Minibinder variants against Chloroflexota thymidine kinase

The target is thymidine kinase from Chloroflexota.

Target sequence: MFYRADPWLHVIAGCMSSGKTDELLRLLRRAEYARRRILLVRPDLDTRTPPEYAESRSRARYPSRIVPTDEPLQIVTLARELDADLIGIDEAEFFSPDIIEAVETLRRSGRHVVVTGLNLDFAGRPFGSMPELMARADDVTMLTAICVICGGTATRTQRLVNGRPAAIDDPLVVIGGMDHAAVETYEARCNAHHEVAPSRPPATPEAPSIPLEL

Starting minibinder sequence: NRFNYDPRSLRRARRYLLRGVRRNGLGGDYFRKAYYYFRRSRNYGKAYRYFLFAYFFRGNPYARRAYRALWRAQ

Co-folded model of the target and the binder:
Amino acid sequence: MFYRADPWLHVIAGCMSSGKTDELLRLLRRAEYARRRILLVRPDLDTRTPPEYAESRSRARYPSRIVPTDEPLQIVTLARELDADLIGIDEAEFFSPDIIEAVETLRRSGRHVVVTGLNLDFAGRPFGSMPELMARADDVTMLTAICVICGGTATRTQRLVNGRPAAIDDPLVVIGGMDHAAVETYEARCNAHHEVAPSRPPATPEAPSIPLEL
Amino acid sequence: NRFNYDPRSLRRARRYLLRGVRRNGLGGDYFRKAYYYFRRSRNYGKAYRYFLFAYFFRGNPYARRAYRALWRAQ
Repeated sequence: MFYRADPWLHVIAGCMSSGKTDELLRLLRRAEYARRRILLVRPDLDTRTPPEYAESRSRARYPSRIVPTDEPLQIVTLARELDADLIGIDEAEFFSPDIIEAVETLRRSGRHVVVTGLNLDFAGRPFGSMPELMARADDVTMLTAICVICGGTATRTQRLVNGRPAAIDDPLVVIGGMDHAAVETYEARCNAHHEVAPSRPPATPEAPSIPLEL
Repeated sequence: NRFNYDPRSLRRARRYLLRGVRRNGLGGDYFRKAYYYFRRSRNYGKAYRYFLFAYFFRGNPYARRAYRALWRAQ
């Protein structure tokens, strides 16, 4: 924990299960005890009805505001309306690139910003705006997890489809919504045990079920 | 509006979108929404959102390439 009287950008990055949300909530609670005015933001992921709070894997909770992923500049508006001087932004990998402008606007206005998110995607490549945010940050915290295979330090998010590593180019993983028979799970892996299945030939293109000429 | 994307980045994103359609058709719900917002609505913020969702939740590699092409449009 640190005392801040100046504008600041702190990025907490790491793979799934690395404790990013726990660390964010820890910082926010300390700042609230120190009488800072807190805004916690989470993205609208459009996959379910989200709760009105952020919850870590350890079940710690904190009240939050939901912001559409294509309108991250609403975070600036919310911070001004609430007169918040510390803004937490969870799961920032899902916001559009305007998240960078939002964060810089907040910092330039004298506010402290703490951002969390996945720095790498399932193939181990840069994810969304996280690399740019990390490059702009005044402080970067890199969290790690425990590899489920060997117990070593994990820095990768392993995607599994029906218990098998997902191919980055496999067309079968793009069939339908989340409710299909395929079961997608995620776990932490070290570099040695992180797997991406080889590419497969593409399937025959499907006819659209809904015309895109609306 | 908030997504003032440059023409070069849009051309790259279009190329990956069309490659995805040729290889997999319109596929699942997220890629179909991305196609609509990119081609019909010209709402590149929502297109980015659904390309990202198509990659993150569906593993669509052309969606990944498309949202990354849009990532640097400023």

All structures and outcomes here are computed predictions, and no binding has been measured.

The first variant changes the starting binder by Gly27Glu, Asp29Ile and Asn60His, and it underperforms by a wide margin in silico. Binder Gly27 and Asn60 lie in loops and Asp29 in helix 2, and none has a steady contact with the target. The variant cannot be placed on the target with confidence, which lost contacts do not explain. Replacing a flexible glycine may strain the loop, but the three mutations are not separated. The starting design remains the incumbent, the best design so far.

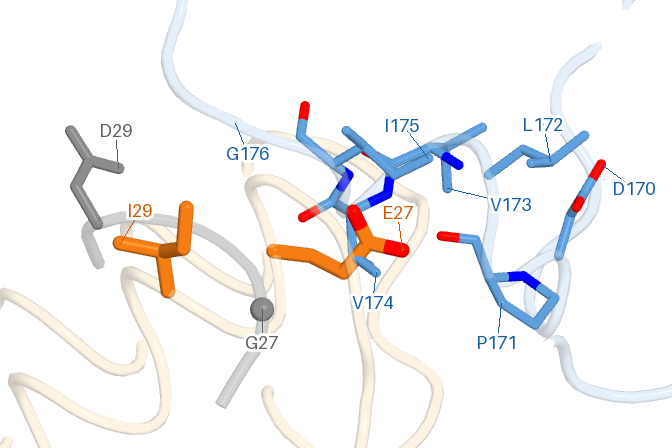
Asp29Ile and Gly27Glu are overlaid on the earlier pose near target Asp170 to Gly176, with old side chains gray, new ones orange and target residues blue. Dashes in these pictures mark polar contacts in a single prediction; the text follows the consensus of the predictions, so the two can differ.

Phe3Leu, Tyr50Arg and Leu52Ala together have a large negative predicted effect. In the incumbent's helix 3, Tyr50 hydrogen-bonds to target Asp46 and Leu52 rests against target Phe94 and Phe127, while the binder's loop residue Phe3 only grazes target Pro97 and Asp98. No reliable binding mode emerges for the variant. Alanine is probably too short to fill the space against the aromatic rings, though the other mutations may share the blame. All three are dropped.

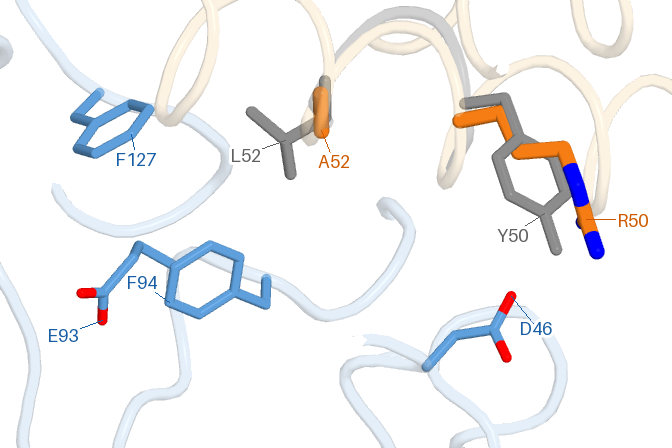
Leu52Ala and Tyr50Arg are superimposed on the earlier pose beside target Asp46, Glu93, Phe94 and Phe127.

With Arg2Glu, Tyr35Phe and Arg64Lys, the binder heavily underperforms the incumbent in silico. Arg64, in helix 4, forms a salt bridge with target Asp121 and lies against target Arg125 despite their like charges. Binder Arg2 brushes target Asp98, and Tyr35 in helix 2 has no lasting contact. The variant's placement is too uncertain to assign new contacts. Lysine keeps the charge but lacks the flat guanidinium group that can stack on another arginine, and Glu2 might repel target Asp98. Either could contribute, and the incumbent stays.

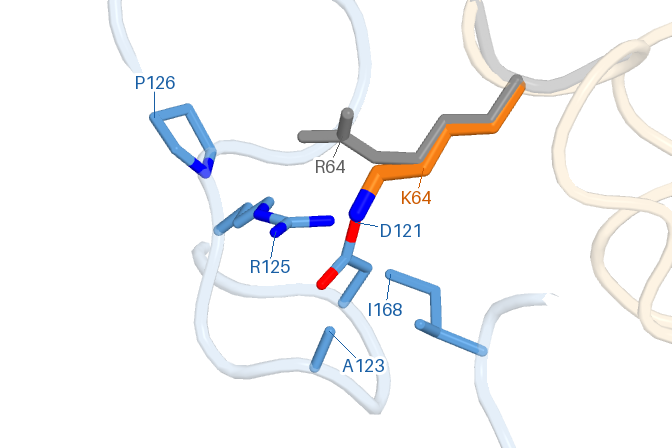
Arg64Lys is shown on the earlier pose with target Asp121, Ala123, Arg125 and Pro126.

A variant carrying Asn1Ser and Asp29Arg outperforms the incumbent in silico. Neither original residue has a steady partner. After the change, Ser1 lightly touches target Asp98, and Arg29 just reaches from helix 2 to target Asp46 and Arg48. Elsewhere, binder Arg58 gains a backbone hydrogen bond to target Arg159, packing against Leu172 and a salt bridge with Glu184, while binder Trp71 loses its packing against target Gly128 and Ser129. A positive charge plausibly suits the neighborhood of target Asp46 better than a negative one, although Asp29Arg is not tested alone. Both mutations are carried forward.

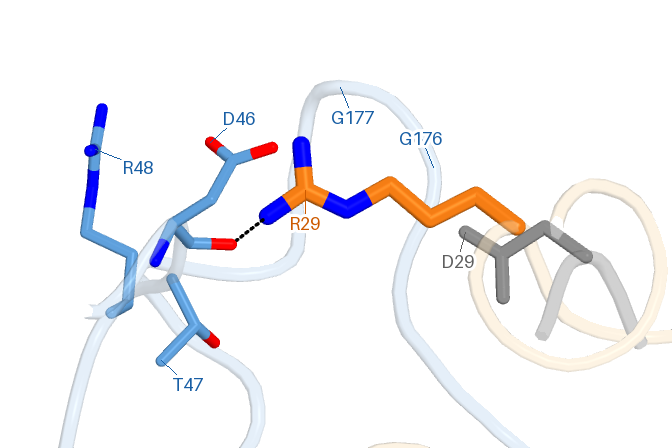
Asp29Arg is shown with target Asp46, Thr47, Arg48, Gly176 and Gly177.

For Arg2His, Gly45Arg and Arg58Lys, the combined predicted effect is positive. In binder helix 3, Gly45 scarcely reaches target Asp70, whereas Arg45 lies against Asp70 and Asp98 and forms a salt bridge with the latter. At the other end of that helix, Lys58 keeps the arginine's contacts with target Arg159, Leu172 and Glu184 but gives up a salt bridge with Asp179. His2 loses the contact that Arg2 makes with target Leu73 in the incumbent. Adding a cation between acidic residues is a reasonable explanation, but the credit belongs to the set. This variant becomes the incumbent.

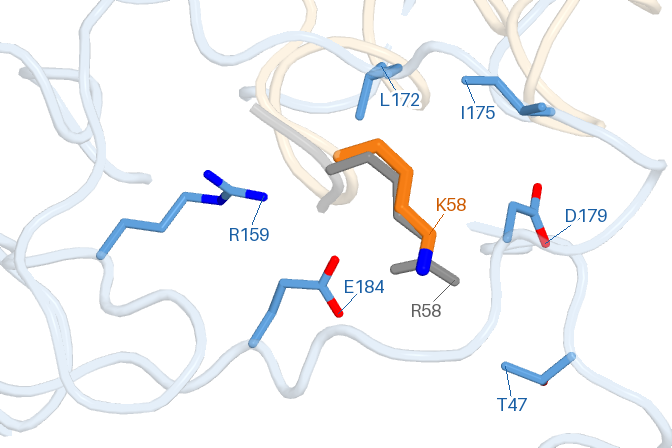
Arg58Lys appears among target Arg159, Leu172, Asp179 and Glu184.

Combining Arg45His, Ala54Val and Trp71Arg has a strongly negative predicted effect. In the incumbent, Arg45 pairs with target Asp98, and Trp71 in helix 4 covers target Pro97, Ile100 and Glu132 while hydrogen-bonding to Ser129. Binder Ala54, in helix 3, has no regular target contact. The variant yields no dependable pose. A mostly neutral histidine would weaken the charge pair, arginine would replace a broad aromatic surface, and the branched valine could disturb the helix. These possibilities cannot be told apart, and none of the mutations is kept.

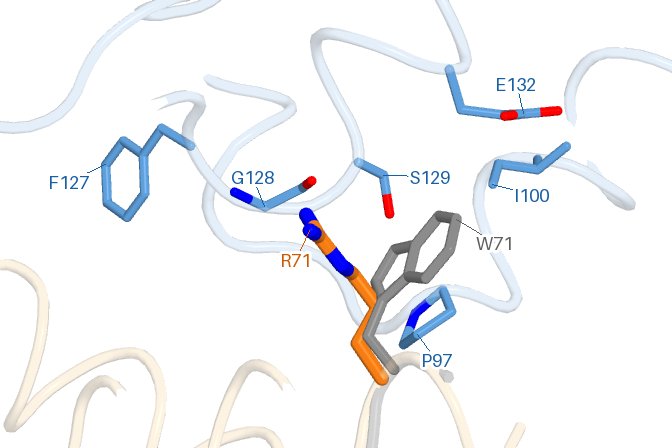
Trp71Arg is overlaid on the earlier pose near target Pro97, Ile100, Ser129 and Glu132.

Lys58Arg, made alone, underperforms severely in silico. Binder Lys58 lies against target Leu172, pairs with Glu184 and hydrogen-bonds through its backbone to Arg159. With arginine restored, the complex is no longer confidently predicted. The contacts do not explain this, because arginine makes those same interactions in an earlier incumbent. The preference for lysine may therefore depend on the rest of the sequence, which now includes His2 and Arg45. Lys58 is retained.

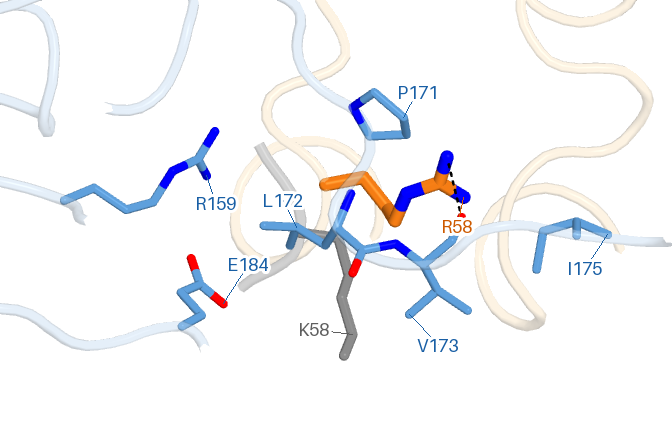
Lys58Arg is drawn with target Arg159, Leu172, Val173 and Glu184.

The single mutation Gly28Ser outperforms the incumbent in silico. The position lies in the binder loop between helices 1 and 2, where glycine has a marginal contact with target Asp179 and serine an equally marginal one with target Leu172. So small a change in contacts does not account for the gain. Serine allows fewer backbone conformations and may help settle the loop. Ser28 joins the incumbent.

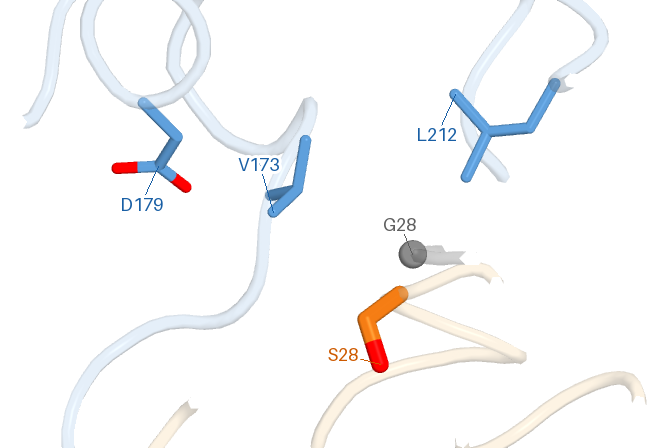
Gly28Ser is shown near target Val173, Asp179 and Leu212.

When Arg45His is paired with Lys58Arg, the predicted effect is large and negative. The mutations alter the incumbent's salt bridges at opposite ends of helix 3, from Arg45 to target Asp98 and from Lys58 to target Glu184, and the variant has no trustworthy placement. Lys58Arg alone is already damaging in a nearly identical background, so this result says little about histidine at position 45. The incumbent is unchanged.

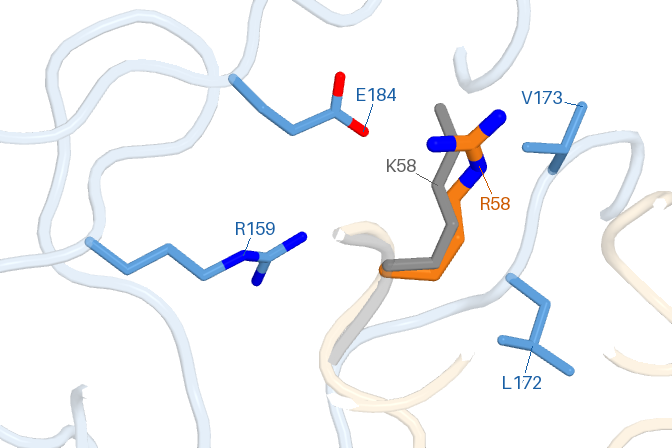
Lys58Arg is superimposed on the earlier pose with target Arg159, Leu172, Val173 and Glu184.

Gly27Val with Tyr30Thr greatly underperforms in silico. Both binder positions are peripheral: the loop residue Gly27 skims target Leu172, and Tyr30 in helix 2 skims target Asp46. Such light contacts hardly explain why the variant cannot be positioned reliably. Valine and threonine both branch close to the backbone, so they may distort the loop and the adjoining helix. Neither is adopted.

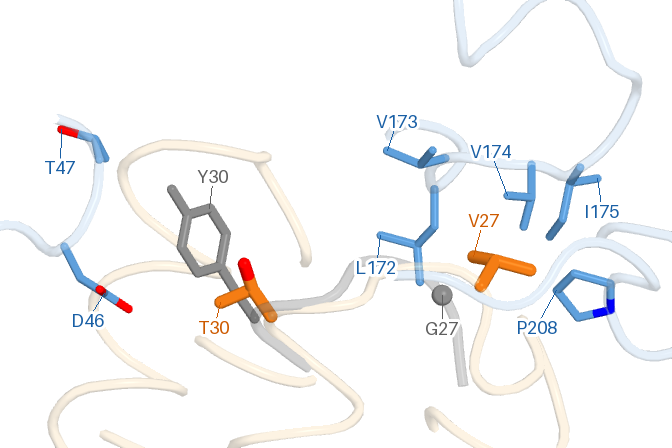
Gly27Val and Tyr30Thr are laid over the earlier pose near target Asp46, Thr47, Leu172 and Val173.

The predicted effect of Arg23Tyr, Tyr30Phe and Phe57Tyr is sharply negative. Binder Phe57, in helix 3, sits against target Phe94 and hydrogen-bonds through its backbone to target Arg159. Binder Arg23 in helix 1 and Tyr30 make only glancing contacts, with target Pro202 and Asp46 respectively. The variant's pose is uncertain. A hydroxyl added at position 57 could be costly to bury beside a nonpolar ring, but the other mutations cannot be excluded. The incumbent stands.

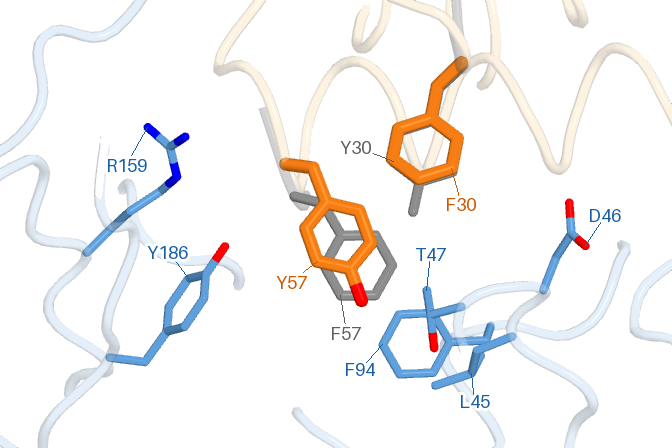
Phe57Tyr and Tyr30Phe are placed on the earlier pose beside target Leu45, Asp46, Phe94, Arg159 and Tyr186.

A variant with Phe56Arg, Arg64Leu and Tyr67Leu underperforms by a large margin in silico. In the incumbent's helix 3, Phe56 nestles among target Met16, Phe94, Leu118, Phe127 and Tyr186. In helix 4, Tyr67 also leans on target Phe127 and Arg64 pairs with target Asp121. No confident complex is obtained after the change. Putting a charge into a hydrophobic pocket is a likely cause, possibly compounded by removing the salt bridge and the tyrosine ring. The mutations are discarded.

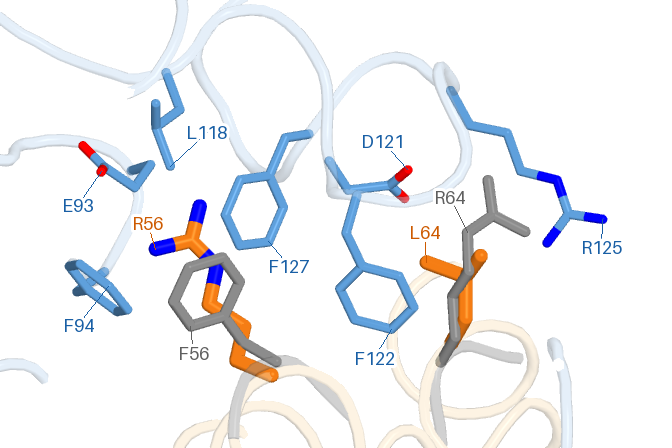
Phe56Arg and Arg64Leu are overlaid on the earlier pose among target Phe94, Leu118, Asp121, Arg125 and Phe127.

Lys33Gln is roughly neutral in silico. Lys33, in binder helix 2, forms a salt bridge with target Asp46, which the uncharged glutamine only grazes. The bridge appears dispensable, perhaps because binder Arg29 also pairs with Asp46 in the incumbent. With no clear gain, the incumbent keeps Lys33.

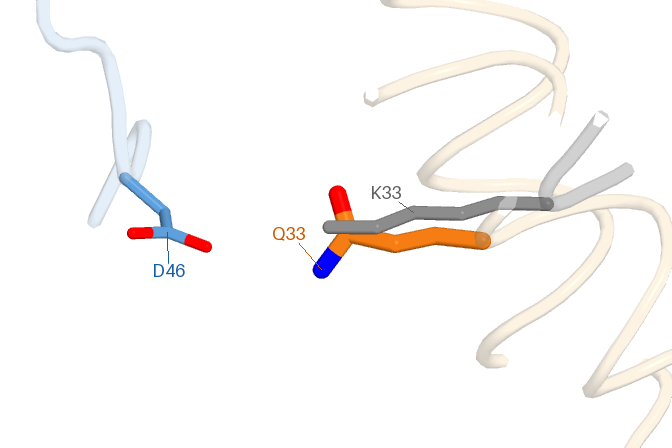
Lys33Gln is shown beside target Asp46.

Together, Asn24Tyr and Trp71Arg have a large negative predicted effect. Asn24 in binder helix 1 rests on target Leu172, whereas Tyr24 only brushes target Pro171 and Arg200. Arg71 preserves the tryptophan's contact with target Pro97 and its hydrogen bond to Ser129. The binder shifts, however, and its Arg45, Pro61 and Tyr67 lose their packing against target Asp98, Asp169 and Phe127, respectively. Either mutation could drive the shift, and keeping local contacts evidently does not guarantee the wider interface. Neither is carried forward.

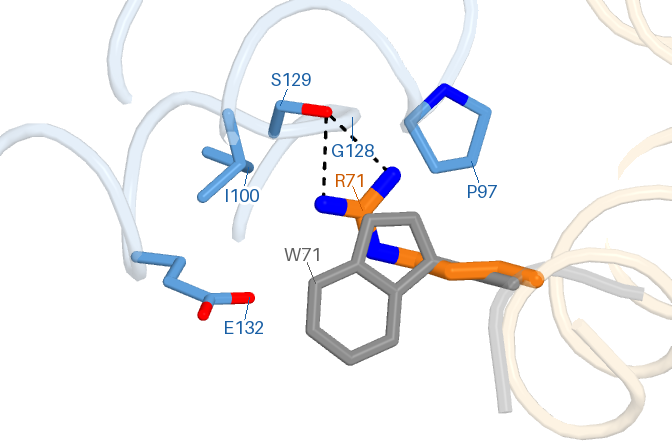
Trp71Arg appears with target Pro97, Ile100, Gly128, Ser129 and Glu132.

Tyr48His combined with Arg64Gln underperforms strongly in silico. Binder Tyr48, in helix 3, lies over target Ser96 and Pro97, while His48 makes no steady contact. Gln64 loses the salt bridge to target Asp121 and only just reaches Arg125. The binder moves, gaining a hydrogen bond from Tyr30 to the backbone of target Leu45 and a salt bridge from Arg49 to target Asp70. However, its Arg45, Lys46 and Tyr67 lose packing, and its Arg68 approaches the like charge of target Arg125. The losses seem to outweigh the gains, and the incumbent stays.

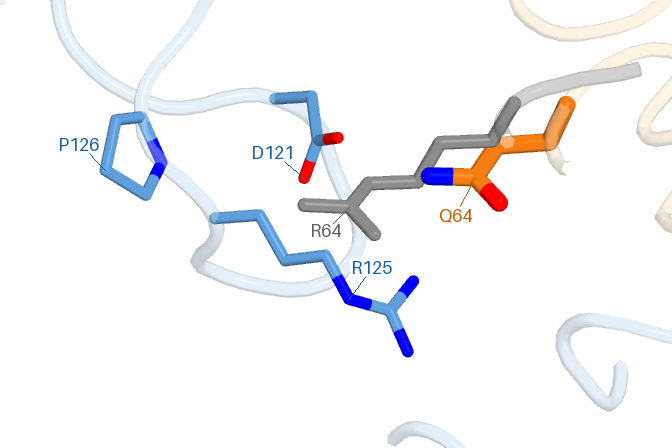
Arg64Gln is drawn with target Asp121, Arg125 and Pro126.

The best design overall carries Asn1Ser, Arg2His, Gly28Ser, Asp29Arg, Gly45Arg and Arg58Lys. It far outperforms the start in silico, and its interface is predicted with confidence.

Final sequence: SHFNYDPRSLRRARRYLLRGVRRNGLGSRYFRKAYYYFRRSRNYRKAYRYFLFAYFFKGNPYARRAYRALWRAQ

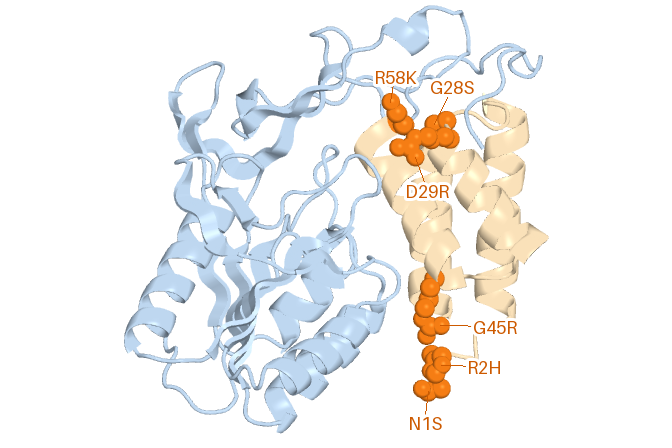
The whole final complex is shown with the target pale blue, the binder pale orange and the side chains that differ from the start as orange spheres.

The predictions favor a binder with a large hydrophobic face on helix 3. Leu52, Phe53, Phe56 and Phe57 gather around target Phe94, with Phe56 also reaching target Met16, Leu118, Phe127 and Tyr186. Aromatic residues extend this face: binder Tyr48 and Trp71 lie on target Pro97, Tyr67 lies on target Phe127, and Tyr55 hydrogen-bonds to target Asp121.

Around that core, the predictions favor positive side chains facing the target's acidic residues: Arg29 at Asp46, Arg45 at Asp98, Lys46 at Asp70, Lys58 at Glu184 and Arg64 at Asp121. Single mutations support serine over glycine at binder position 28 and, in the background tested, lysine over arginine at 58, while the charge at 33 is optional. Changes to avoid include shrinking the hydrophobic core or making it more polar, replacing Arg64 or the flanking aromatics, and substituting Gly27, though each of these cautions rests on variants with more than one mutation.